Q: The target is a restriction endonuclease domain-containing protein from Microcystis.

Target sequence: MRKKAIYERTFRTPDYFIYDPFDGNSLQGWHLGADQRYHSLERNERGWLWCETLGYWLGTWEGTIDRETAIWARFYDPEGNLIPLPEEAAQEQAAAAQEQAAAAQEQLNATQQALEAERQRSQQLAARLREMGIEL

Starting minibinder: EDRVVIREFRFPDGTVFYVEFDDDDDNHLVFSVSPPPDDERLRRLRAFARSSSSSSRYLRSFLKSLLSLSSLRR

A: All structures and outcomes here are computed, with nothing measured experimentally.

Q: What does D2N+F31M+F48V+R57L do to the binder?

A: It ranks about the same, so the starting design remains the current lead. M31 keeps the backbone hydrogen bond to target F17 and trades F75 for I18. N2 loses target K3, V48 loses I6, and L57 replaces a salt bridge to target E68 with packing against E68 and W72. Gains and losses may cancel.

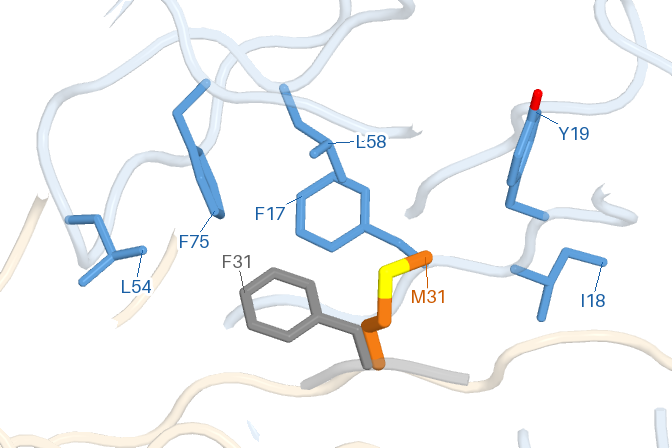
Binder F31M near target F17, I18 and F75, with the old side chain gray, the new one orange and target residues blue. These views use one predicted model apiece and draw its polar contacts as dashes; the text goes by what most predictions agree on, which may be fewer bonds.

Q: What about D2G+S32F+S61F+F62Y?

A: Predicted binding is weaker, and the variant has no reliable placement. In the current lead, S32 lies against target Y7 and Y16, S61 against W72, and F62 against L58, A73 and F75. Rings replacing serines may crowd the interface, and a hydroxyl may suit that nonpolar patch poorly.

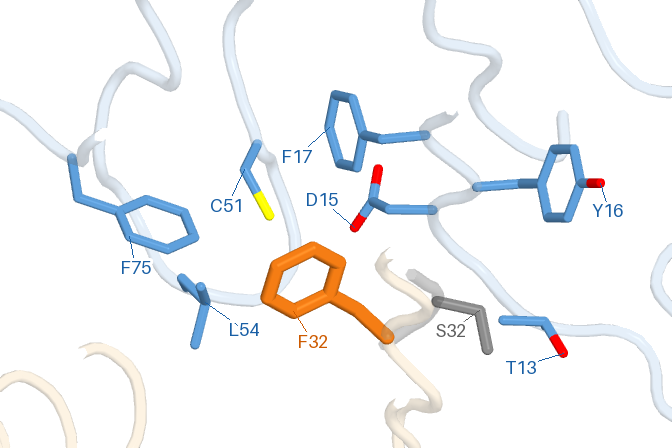
Binder S32F with target D15, Y16 and F17.

Q: And V30W+V33R+R57F+S61V?

A: This ranks worse, with its position on the target uncertain. Binder V30 and V33 belong to a strand that pairs with the target's backbone. V30 contacts target Y16 and I18, and V33 contacts T53 and L54, where much larger side chains may not fit.

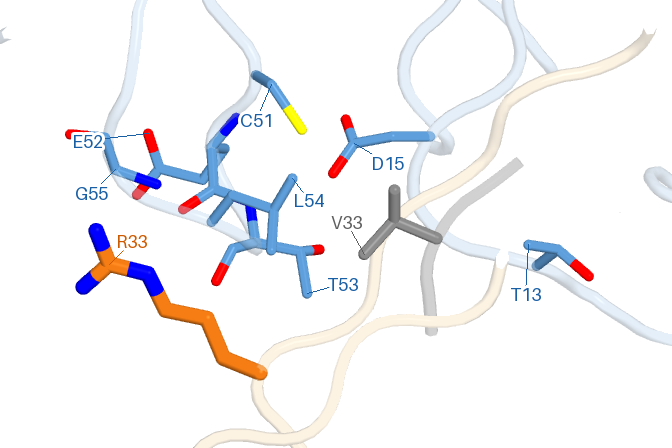
Binder V33R, laid onto the earlier pose, near target D15, T53 and L54.

Q: How does F17R+E20D fare?

A: It is predicted to be tolerated, without displacing the current lead. Binder R17 still rests against target T53 and L54 and adds a hydrogen bond to T53's backbone. Binder D20 gains one to target Y7, while binder R41 loses its bond to T13.

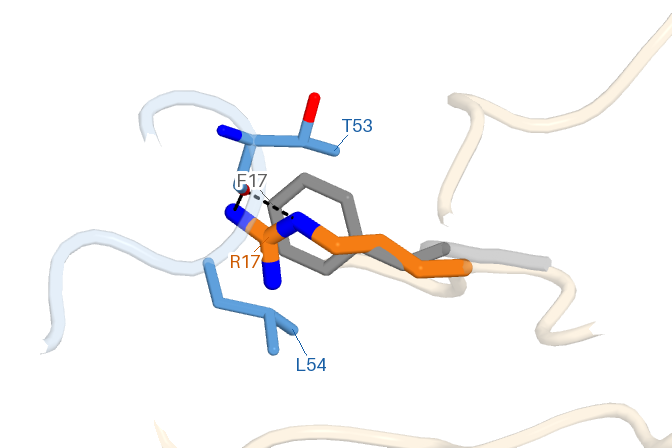
Binder F17R beside target T53 and L54.

Q: What happens with H28L+F31L+F48Y+S61T?

A: It ranks better and becomes the current lead. Binder loop residue 28 moves from target D20 to I18 and Y19, suitable neighbours for a nonpolar leucine. L31 keeps the backbone bond to target F17 but loses L58. Y48 retains target I6 and F11, and T61 touches E68 as well as W72. Binder E20 also gains a salt bridge to target K3. No single swap can take the credit.

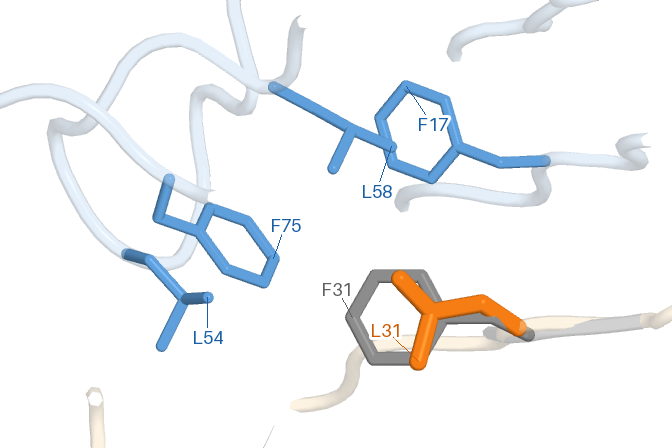
Binder F31L among target F17, L58 and F75.

Q: Where does D24E+L29V+V33T+S68I land?

A: It comes out behind in the prediction, and its contacts are uncertain. Binder V33 ordinarily sits against target C51, T53 and L54, and threonine would bring a hydroxyl into that largely nonpolar spot. L29V might also disturb backbone pairing with target Y19.

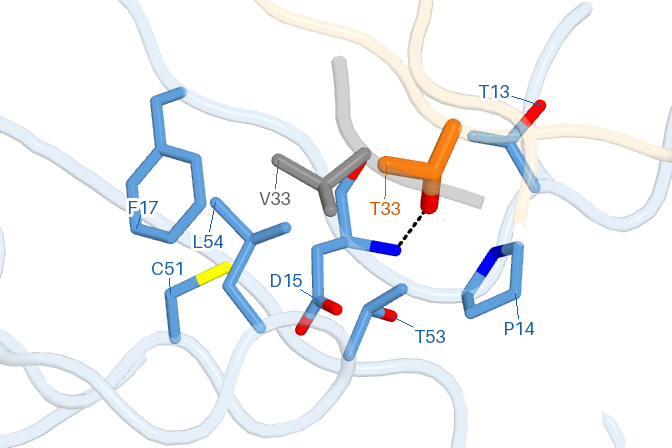
Binder V33T near target C51, T53 and L54.

Q: And N27G+L31M+S32G+L66F?

A: The ranking hardly moves, so the current lead stays. M31 adds target L58, and helix residue F66 adds L54. The glycines give up packing against target F22 and Y7, perhaps offsetting that extra nonpolar contact.

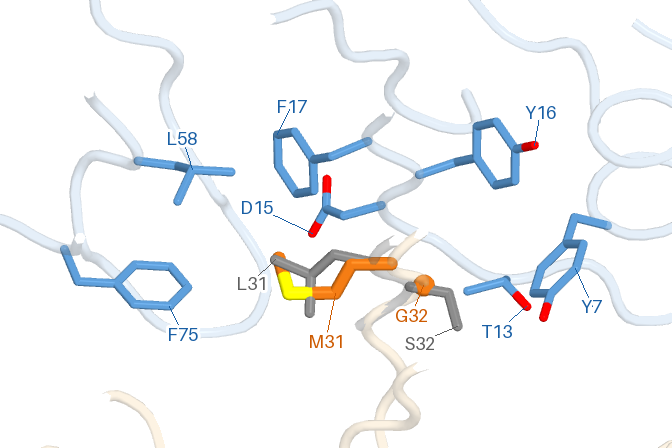
Binder L31M+S32G with target Y7, F17 and L58.

Q: What comes of L29F+L69R?

A: The pair is predicted to be damaging, and no dependable complex emerges. Binder L69, on the second helix, covers target Y56, F75 and I83. A charge plausibly suits that hydrophobic surface poorly, though the bulkier ring at binder position 29 could also matter.

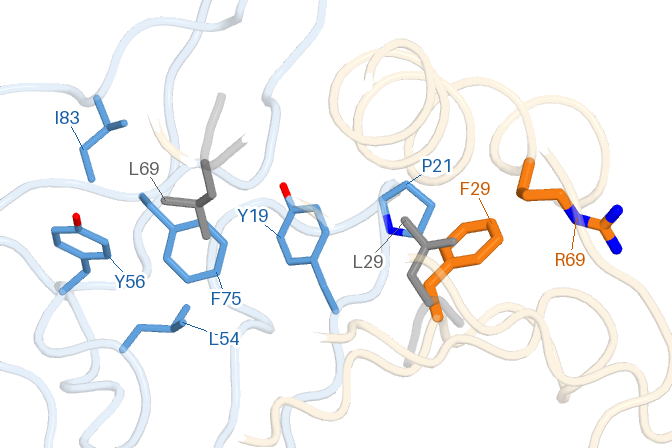
Binder L29F+L69R with target Y19, Y56, F75 and I83.

Q: How about E20Y+D22Q+S34Q+S65Y?

A: It ranks worse and cannot be placed with confidence. The swaps remove the binder's acids beside target K3, including E20's salt bridge. Tyrosine may also be too large where binder S65 tucks against target W72 and bonds to A73's backbone.

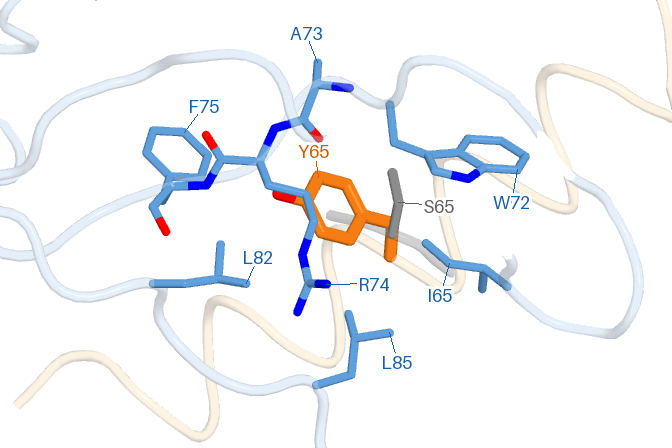
Binder S65Y, laid onto the earlier pose, near target W72, A73 and F75.

Q: What does I6F+E20D change?

A: Predicted binding is about level, and neither swap is kept. Binder D20 preserves the salt bridge to target K3 but loses the hydrogen bond to Y7, suggesting that a shorter acid suffices. Binder F6 only grazes target Y7, as isoleucine does.

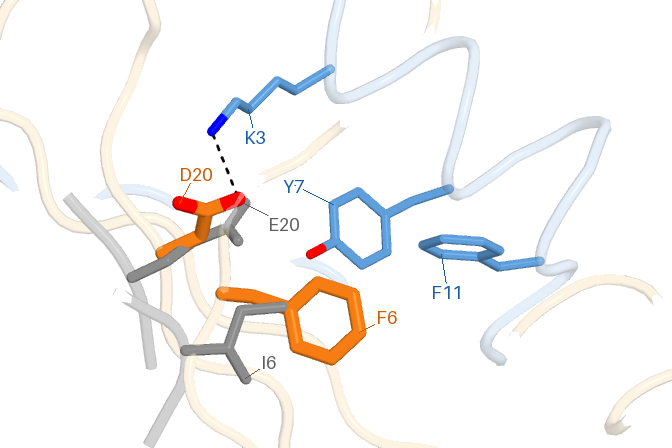
Binder I6F+E20D near target K3 and Y7.

Q: And Y18F+S32N+R73I?

A: This comes out ahead in the prediction and is the new current lead. Binder N32 leaves target Y7 to hydrogen-bond with D15 and T53. I73 meets target Y56's ring, where arginine has no lasting contact, while binder position 18 has no steady partner either way. The backbone bond to target Y19 passes from binder L29 to L28, suggesting that the strand slips along. The swaps' contributions cannot be separated.

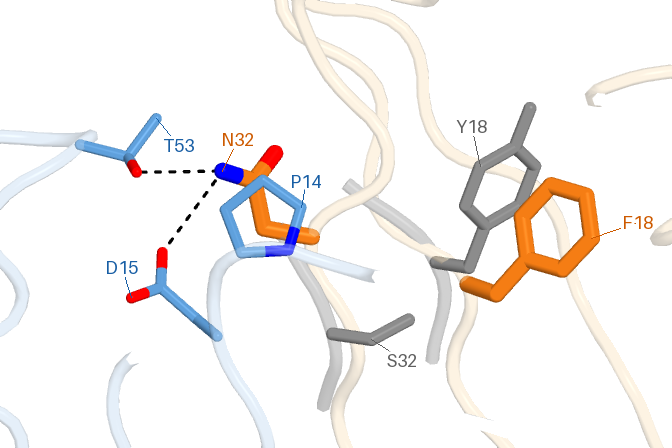
Binder Y18F+S32N with target D15 and T53, the old binder laid onto the new pose.

Q: What follows from L29W+V30K+T61M+F62Y?

A: Predicted binding is far weaker, and the binder shifts. Y62 loses phenylalanine's packing against target L58, A73 and F75. W29 moves from target Y16 to Y19 and A73, K30 from F17 to Y16, and M61 trades I65 for P21. Losing the hydrophobic contact at binder position 62 may be costly, consistent with the earlier variant containing F62Y.

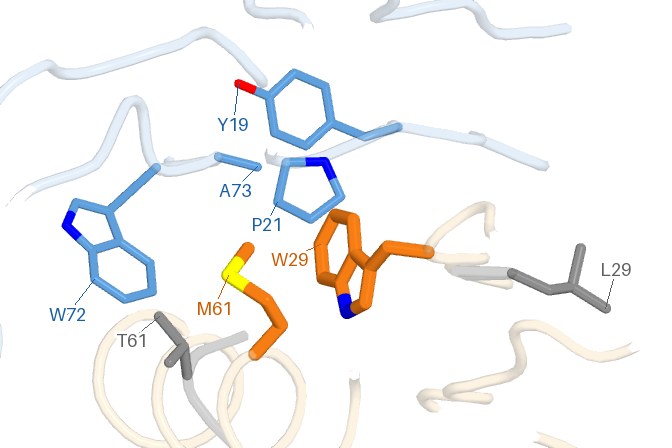
Binder L29W+T61M with target Y19, P21 and W72, the old binder laid onto the new pose.

Q: How does D26F+L29F+S68F+L69I do?

A: It ranks far worse, leaving no trustworthy arrangement to inspect. Binder S68 hydrogen-bonds to target P84's backbone, which a phenylalanine side chain cannot do. Reshaping binder L29 and L69 may also spoil their fit against target Y16 and against Y56 and F75, respectively.

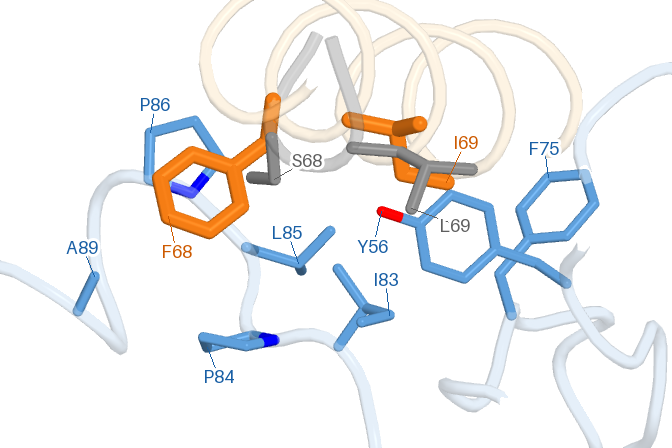
Binder S68F+L69I near target Y56, F75 and P84.

Q: What about N32D+Y48N?

A: It comes out roughly even, leaving the current lead in place. Binder D32 keeps the backbone bond to target D15 and the hydrogen bond to T53, despite approaching D15's like charge. N48 loses target I6 and Y7 but retains F11, so a ring there seems dispensable.

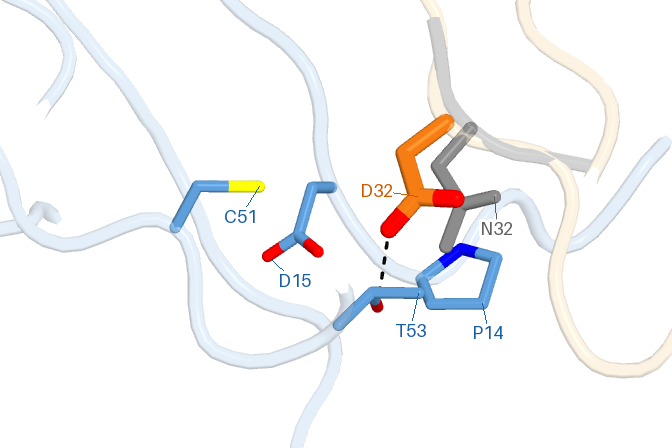
Binder N32D beside target D15 and T53.

Q: And N27Y+L28I+Y48F+L69N?

A: This falls far behind in the prediction, with its docking unresolved. Asparagine is a polar substitute for binder L69 against target Y56 and F75, and L28I could upset pairing with target Y19. Y48F seems a less likely cause, since the starting design accommodates phenylalanine there.

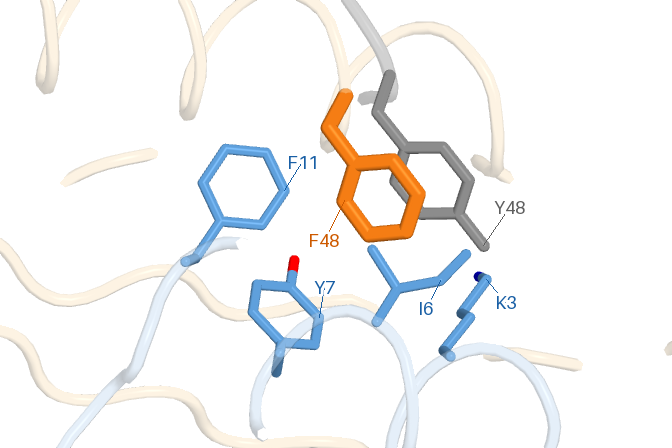
Binder Y48F near target I6, Y7 and F11.

Q: What does F17L+S34G do?

A: It ranks far better and becomes the current lead. Binder L17 gives up phenylalanine's packing against target C51 and L54, while G34, like serine, only brushes the target. Binder T15 now reaches target L54, and E20 regains Y7, though other contacts to target K3, P21 and F22 go. Smaller side chains may let the strands settle differently, but the contacts do not clearly explain so large a gain.

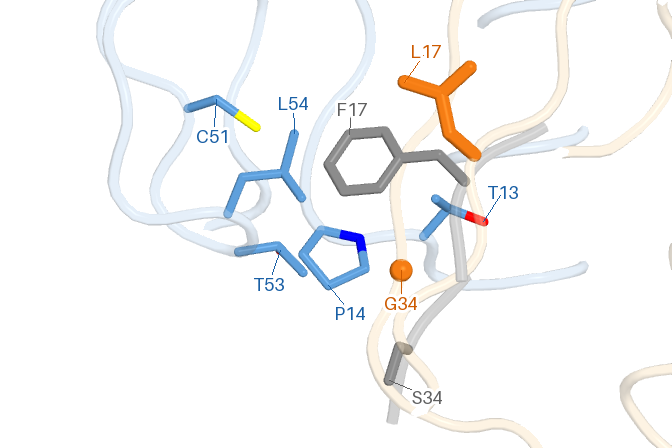
Binder F17L+S34G with target P14, C51, T53 and L54.

Q: Which design is best overall?

A: That one, which ranks far better than the start and has a confidently predicted interface. It carries F17L+Y18F+H28L+F31L+S32N+S34G+F48Y+S61T+R73I.

Final sequence: EDRVVIREFRFPDGTVLFVEFDDDDDNLLVLNVGPPPDDERLRRLRAYARSSSSSSRYLRTFLKSLLSLSSLIR

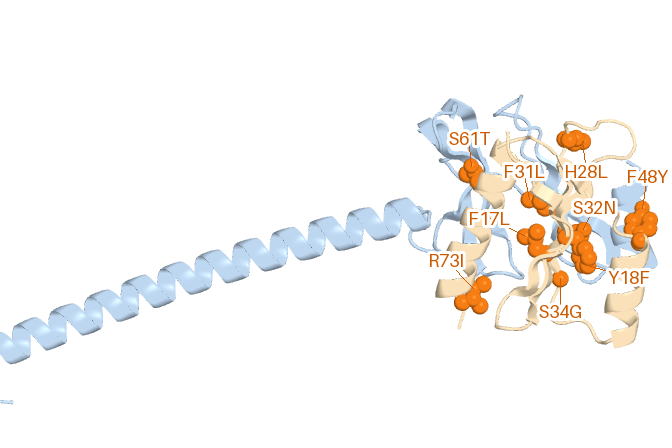
The final complex, with the target pale blue, the binder pale orange and side chains that differ from the start as orange spheres.

Q: What does this target want from a binder?

A: The predictions favor a strand that pairs with the target's backbone, with binder L29, L31 and V33 bonding to target Y19, F17 and D15. Leucine suits binder position 28, and position 31 accepts several hydrophobic side chains. Compact residues suit position 32, where asparagine ends up bonding to target Y7, and the smaller pair L17 and G34 is favored together.

They also favor a helix covering the hydrophobic patch around target Y56, F75 and I83, using binder F62, L66, L69 and L72, with I73 just beyond and a small polar S68 bonding to target P84. An acid at binder position 20 complements target K3, while position 48, against target F11, is permissive.

The changes to avoid are replacing binder L29, V33 or L69, enlarging V30 or S68, and putting tyrosine at position 62. Each appears only in variants that rank worse, though always alongside other swaps, so individual blame remains an inference.